Side-chain replacements in an antibody Fv against a DUF3310 domain-containing protein

The target is a DUF3310 domain-containing protein, or possibly one domain of it: MSDKINPDHYKAGGIECIEAIKASMSADEFAGYLKGNVLKYNWRYKHKGGVEDLRKAQWYLSRLIDECEL

The starting Fv, numbered sequentially along each chain, is: VH: QVQLVQSGAEVKKPGASVKVSCRASGYYVMLHYMSWVRQAPGQGLEWMGWIMLVLEAIDYSQKLQGRVTMTTDTSTNTVYMELRTLQSDDTAVYYCARLPLWYSRTNEEYGKAVWGQGTTVTVSS VL: DVVMTQSPLSLPVTLGQPASISCRSSQSVVSSNGDTYLNWFQQGPGQSPRRLIYKASDRDSGVPDRFSGSGSGTDFTLKISRVEAEDVGVYYCMQLFQSPFTFGGGTKVEIK

The two are predicted to dock like this:
Amino acid sequence: MSDKINPDHYKAGGIECIEAIKASMSADEFAGYLKGNVLKYNWRYKHKGGVEDLRKAQWYLSRLIDECEL
Amino acid sequence: QVQLVQSGAEVKKPGASVKVSCRASGYYVMLHYMSWVRQAPGQGLEWMGWIMLVLEAIDYSQKLQGRVTMTTDTSTNTVYMELRTLQSDDTAVYYCARLPLWYSRTNEEYGKAVWGQGTTVTVSS
Amino acid sequence: DVVMTQSPLSLPVTLGQPASISCRSSQSVVSSNGDTYLNWFQQGPGQSPRRLIYKASDRDSGVPDRFSGSGSGTDFTLKISRVEAEDVGVYYCMQLFQSPFTFGGGTKVEIK
Repeated sequence: MSDKINPDHYKAGGIECIEAIKASMSADEFAGYLKGNVLKYNWRYKHKGGVEDLRKAQWYLSRLIDECEL
Repeated sequence: QVQLVQSGAEVKKPGASVKVSCRASGYYVMLHYMSWVRQAPGQGLEWMGWIMLVLEAIDYSQKLQGRVTMTTDTSTNTVYMELRTLQSDDTAVYYCARLPLWYSRTNEEYGKAVWGQGTTVTVSS
Repeated sequence: DVVMTQSPLSLPVTLGQPASISCRSSQSVVSSNGDTYLNWFQQGPGQSPRRLIYKASDRDSGVPDRFSGSGSGTDFTLKISRVEAEDVGVYYCMQLFQSPFTFGGGTKVEIK
């Protein structure tokens, strides 16, 4: 199951986009990708993007923390 | 387990300020949105605002804009709500609450709602 | 602001009978991804609120199956199939779709 707030939850052949992104990167590259998205959605929120962008920013932050604890 | 423990009841005179604390255990408060909700005697629930430190995200209800400040102390894992220029109609029970903004299917802890026990603030002359 | 309107304000119910509470939002609270940001809370006498329902229809863990939520868009219903003594209290709907977050006015459920 995937979180619907995840912008990378799009699937092709049963694989979520974000998991395909992870599989194509080193661990450090994937952490950078996650951090970049935290910054992107926080920027969008601050420029009147609304609560949905904060939901996305928090989602990427939570995923980044989970990846660092592995 | 996640728990929110609030500071004790307060009695204030009109024009004073009150600062209510909400100490979290079982999670890092700076990584989650913390809402404040108040309830006047015999009345319904009123959302006051929320804060999330790491994303520098703070929003206050327009009714309270200019009188309310929310802050986070990461060293004690505590969120504060300060309400200034108190009037008698600010008499209420004040709750802190972690109210999730999104629904996690992969991490149930991010989807859990948690409320503090409430802090009674009485404003009387 | 999204205005949340609950009815009835007071709901006396005979023990063991069903109860139904209505909540209407002034605009849709469904996001573009299909999630409905509508919650139901229960507040027992002298207690803090607790969440019963999220996503309009999903029961929180530990909530008895006699509670059910339904609806979409702007019209929502909380049902209690058989009211029990511990169900006494005030029920609130709340939208978390957009800031400011707003509650309905509450519905007081009492055993008559």

All structures here are computed models, and all binding outcomes are predictions drawn from them rather than measurements.

(1) With heavy-chain A57->I and light-chain S31->Y and Y37->Q, we would expect weaker binding than from the starting design, which is kept. Originally, heavy-chain A57 rests against target L54 and light-chain Y37 against target R55. The candidate cannot be placed reliably, so its new contacts are unknown.

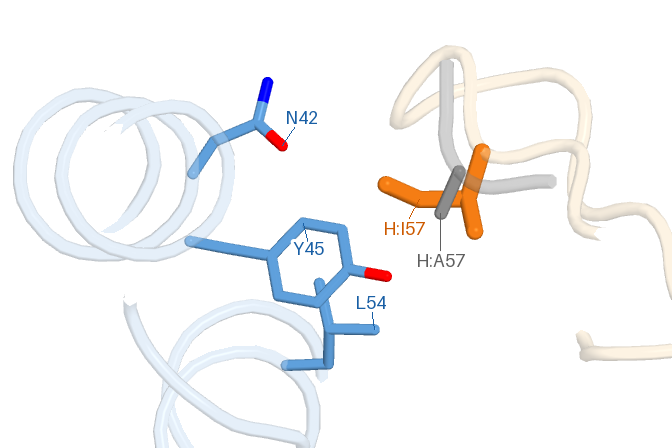
Heavy-chain A57->I near target N42, Y45 and L54, with the old side chain gray, the new one orange and target residues blue. Dashes in these pictures mark polar contacts in a single prediction; the text follows the consensus of the predictions, so the two can differ.

(2) The candidate with heavy-chain L55->Y, R105->L, T106->H and Y110->L is predicted to engage the target less strongly than the starting design. No dependable pose emerges. The replacements alter both residues at 105 and 106 that hydrogen-bond to target D3, but also the leucine lying against target N42, A57 and Q58, so the cause is unresolved.

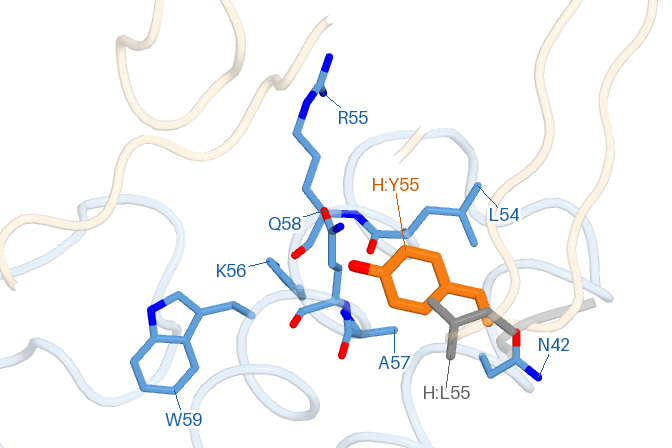
Heavy-chain L55->Y, laid onto the earlier pose, near target N42, L54, A57 and Q58.

(3) Heavy-chain A57->F with S104->I is judged worse in predicted binding than the starting design. The pose is again uncertain. Isoleucine lacks the hydroxyl that serine offers target D3, and phenylalanine may be too bulky beside target L54.

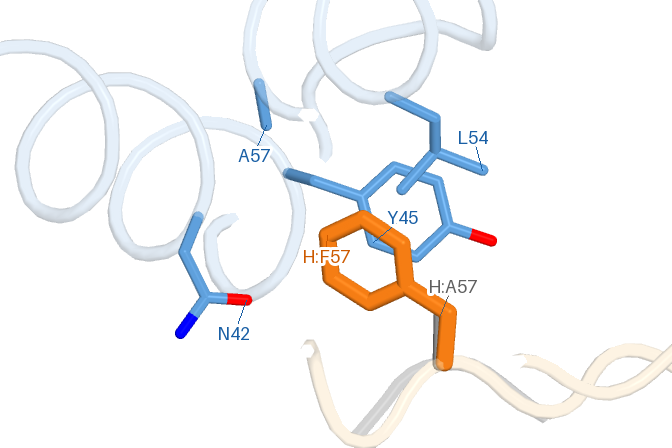
Heavy-chain A57->F near target N42, Y45, L54 and A57.

(4) Heavy-chain Y33->F and W102->Y with light-chain S31->N are predicted to leave the binder better able to bind, and this becomes the best design so far. Light-chain N31 hydrogen-bonds to target E52, which the shorter serine only grazed. Heavy-chain F33 still touches target L54 and Q58 but loses a hydrogen bond, while heavy-chain Y102 keeps only the tryptophan's packing against target Q58 and W59. The new amide is a plausible, though unisolated, source of the gain.

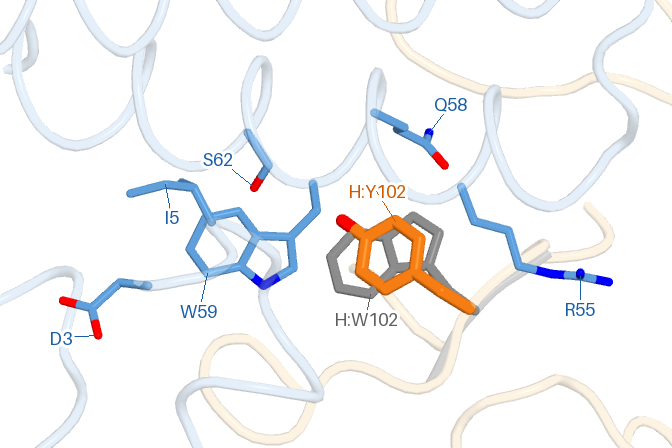
Heavy-chain W102->Y near target D3, I5, R55, Q58 and W59.

(5) Applied to that design, heavy-chain F33->Y and L101->F are predicted to be detrimental, and are dropped. The restored tyrosine does not recover its hydrogen bond and leaves target Q58. Heavy-chain F101 adds target L54 to the leucine's contacts with target V51 and R55, so extra packing here does not ensure improvement.

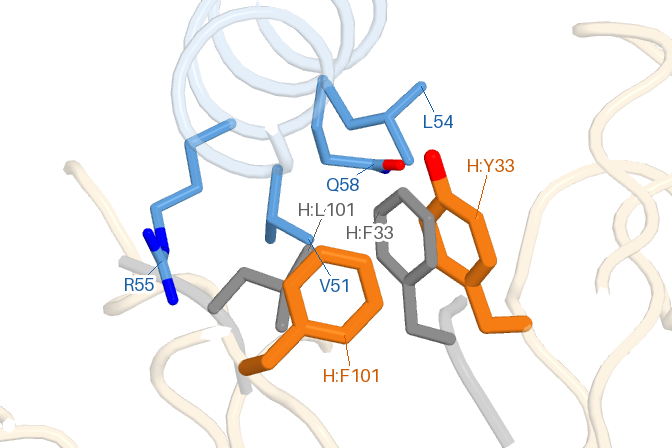
Heavy-chain L101->F and F33->Y near target V51, L54, R55 and Q58.

(6) The predicted result for heavy-chain F33->Y, L55->G and E56->Y is a large loss against the best design so far. No reliable complex is obtained. Glycine removes the side chain contacting target N42 and A57, and tyrosine cannot reproduce the salt bridge from heavy-chain E56 to target K46; either could contribute.

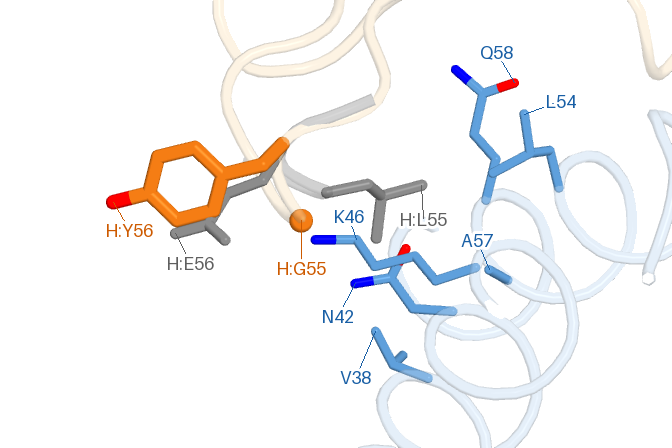
Heavy-chain L55->G and E56->Y, laid onto the earlier pose, near target N42, K46 and A57.

(7) For heavy-chain L55->V and L101->F with light-chain L96->Q, we would expect much weaker binding than from the best design so far. All three leucines make backbone hydrogen bonds, the first to target N42 and the others to target R55. The shorter valine may underfill its site, but the pose is too uncertain to tell.

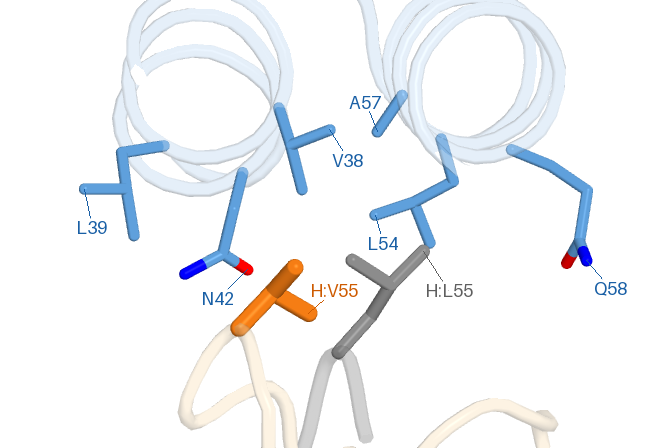
Heavy-chain L55->V near target V38, N42, A57 and Q58.

(8) Heavy-chain L55->F with light-chain F101->M is modelled as engaging the target more strongly than the best design so far, and both are carried forward. Heavy-chain F55 retains the contacts with target N42 and A57, extends to target Q58 and L61, and adds a backbone hydrogen bond to target K46. Light-chain M101 loosens its hold on target V51, so the ring's wider coverage of this helical surface is the likelier explanation.

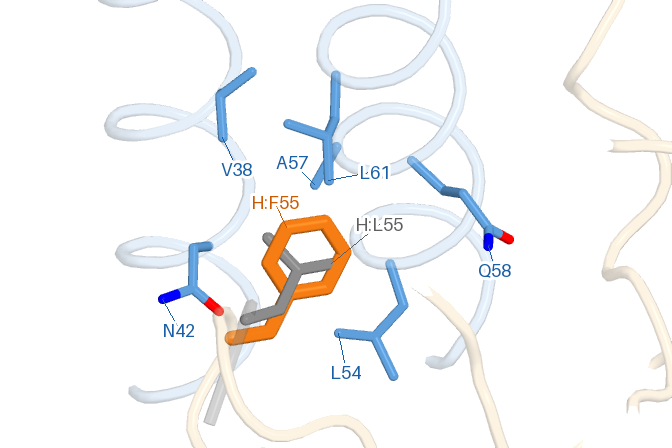
Heavy-chain L55->F near target N42, A57, Q58 and L61.

(9) Heavy-chain Y103->K and R105->F with light-chain N31->D and F97->I are judged worse in predicted binding than the best design so far. Light-chain D31 puts a negative charge beside target E52, probably exchanging a hydrogen bond for repulsion. Heavy-chain F105 reaches target D66, but the pose shifts, and both heavy-chain L101 and light-chain position 97 lose their backbone bonds to target R55.

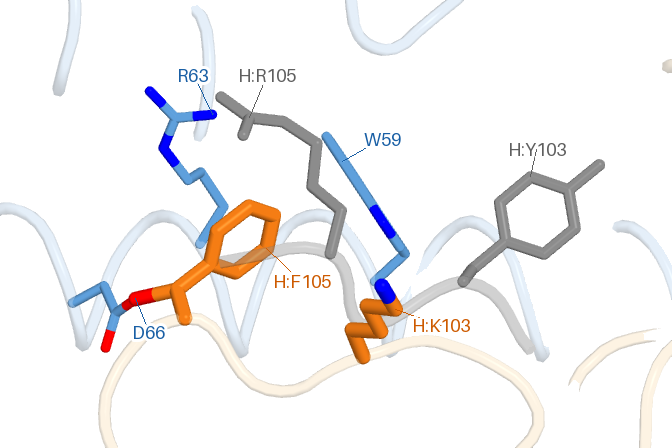
Heavy-chain R105->F and Y103->K near target W59, R63 and D66, with the old binder laid onto the new pose.

(10) Heavy-chain F55->E and Y103->D are expected to leave the binder far less able to bind than the best design so far. No credible pose is found. The tyrosine only brushed target W59, so suspicion falls on the glutamate, whose charge would be costly to bury against target A57 and L61.

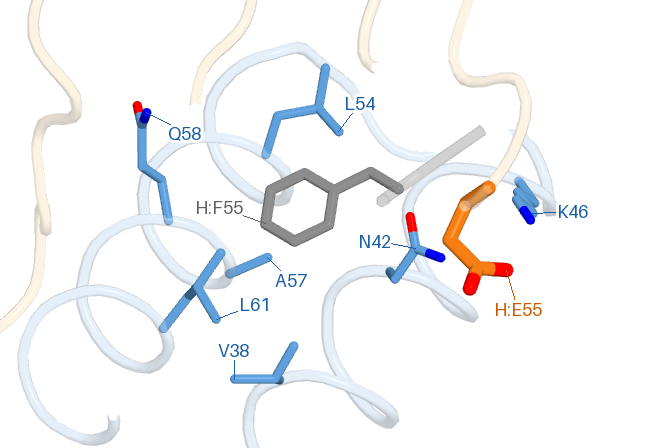
Heavy-chain F55->E, laid onto the earlier pose, near target N42, K46, A57 and L61.

(11) Applied to the best design so far, heavy-chain L31->H and Y103->R are predicted to be strongly detrimental. The binder adopts a different pose. The histidine abandons the leucine's nonpolar contact with target I65 and hydrogen-bonds to target R55 and W59, while the arginine finds no lasting partner. These new bonds apparently do not compensate for the rearrangement.

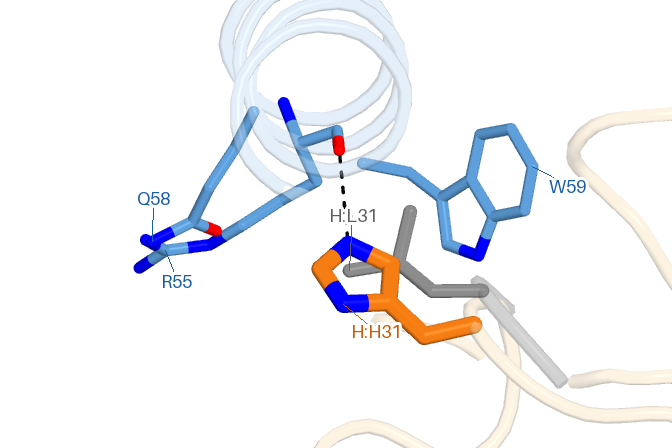
Heavy-chain L31->H near target R55, Q58 and W59, with the old binder laid onto the new pose.

(12) The prediction for heavy-chain A57->T and T106->F with light-chain F97->Y is a loss against the best design so far. Heavy-chain T57 trades alanine's packing on target Y45 for glancing contacts, and heavy-chain F33 leaves target Q58. Yet heavy-chain F106 gains target W59 and R63, and light-chain Y97 keeps its backbone bond to target R55, so the contacts explain the result only partly.

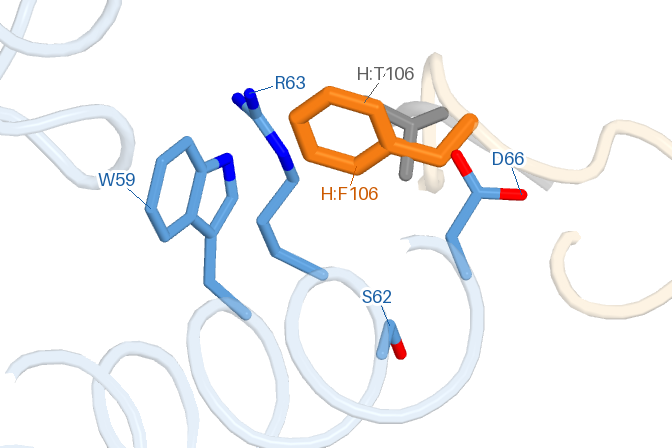
Heavy-chain T106->F near target W59, S62, R63 and D66.

(13) With heavy-chain L101->E and R105->K, we would expect much weaker binding than from the best design so far. The lysine forms a salt bridge with target E16. However, the glutamate scarcely meets target R55 despite their opposite charges, and the backbone bonds to R55 from heavy-chain position 101 and light-chain F97 disappear. This suggests that positioning the backbone matters more here than pairing charges.

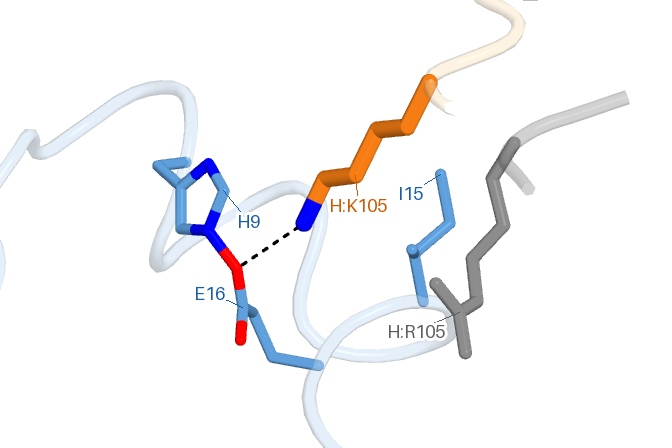
Heavy-chain R105->K near target H9, I15 and E16, with the old binder laid onto the new pose.

(14) Heavy-chain L31->I and F33->L with light-chain A56->V and L96->T are predicted to engage the target more strongly than the best design so far, and all are carried forward. In a shifted pose, heavy-chain I31 exchanges target I65 for L61 and forms a backbone bond to target Q58. Heavy-chain M52, V54 and F55 gain target Q58, L61 and V38, respectively, and light-chain T96 preserves the bond to target R55. Neither heavy-chain L33 nor light-chain V56 makes steady contact, so the benefit may come from reseating the loops.

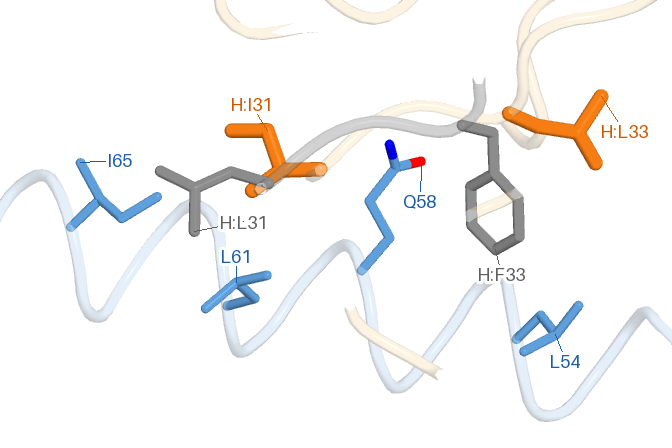
Heavy-chain L31->I and F33->L near target L54, Q58, L61 and I65.

(15) Heavy-chain I31->L, F55->V and Y102->F with light-chain G34->I are judged far worse in predicted binding than the best design so far. The candidate has no trustworthy pose. Valine is unlikely to span target V38 to L61 as phenylalanine does, and heavy-chain position 102 loses its hydroxyl, though no single replacement can be blamed.

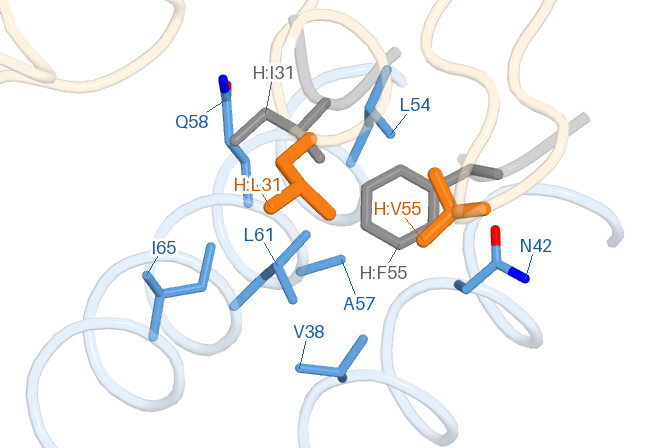
Heavy-chain F55->V and I31->L near target V38, N42, Q58, L61 and I65.

(16) Heavy-chain Y110->D with light-chain N33->D, Y37->L and F97->L is expected to leave the binder far less able to bind than the best design so far. Light-chain D33 gives up asparagine's hydrogen bonds to target K4 and approaches the like charge of target E52. The three lost rings give way to faint contacts, heavy-chain D110 with target S62 and both light-chain leucines with target R55.

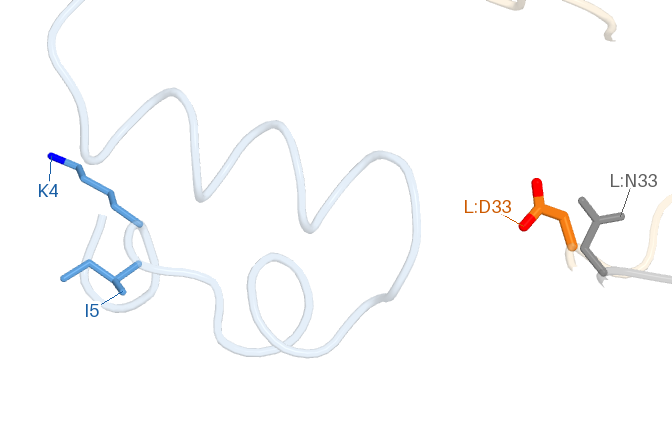
Light-chain N33->D near target K4 and I5.

Candidate 14 is the best overall, predicted to bind far better than the start, with moderate confidence in its interface. It carries heavy-chain L31->I, Y33->L, L55->F and W102->Y, and light-chain S31->N, A56->V, L96->T and F101->M.

Its sequence is: VH: QVQLVQSGAEVKKPGASVKVSCRASGYYVMIHLMSWVRQAPGQGLEWMGWIMLVFEAIDYSQKLQGRVTMTTDTSTNTVYMELRTLQSDDTAVYYCARLPLYYSRTNEEYGKAVWGQGTTVTVSS VL: DVVMTQSPLSLPVTLGQPASISCRSSQSVVNSNGDTYLNWFQQGPGQSPRRLIYKVSDRDSGVPDRFSGSGSGTDFTLKISRVEAEDVGVYYCMQTFQSPMTFGGGTKVEIK

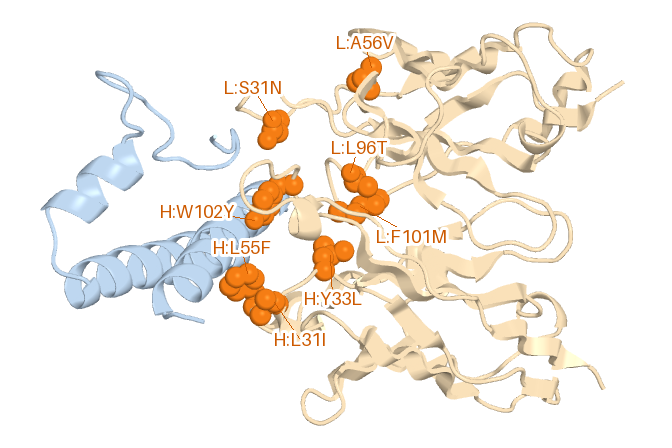
The final complex, with the target pale blue, the binder pale orange and side chains that differ from the start as orange spheres.

Because replacements came in groups, these preferences are inferences. The predictions favor nonpolar cover over the target's helical face around V38, L54, A57, Q58 and L61, with phenylalanine at heavy-chain 55, isoleucine at heavy-chain 31 and alanine at heavy-chain 57. They favor holding target R55 through backbone bonds from heavy-chain L101 and light-chain 96 and 97, with tyrosines at heavy-chain 102 and light-chain 37 packed against it. Target E52 and K4 suit neutral amides at light-chain 31 and 33, and target D3 suits hydroxyls at heavy-chain 104 and 106. The predictions disfavor small or charged residues at heavy-chain 55, enlarging heavy-chain 57, placing acids near target E52, and gaining peripheral contacts at the expense of the bonds to target R55.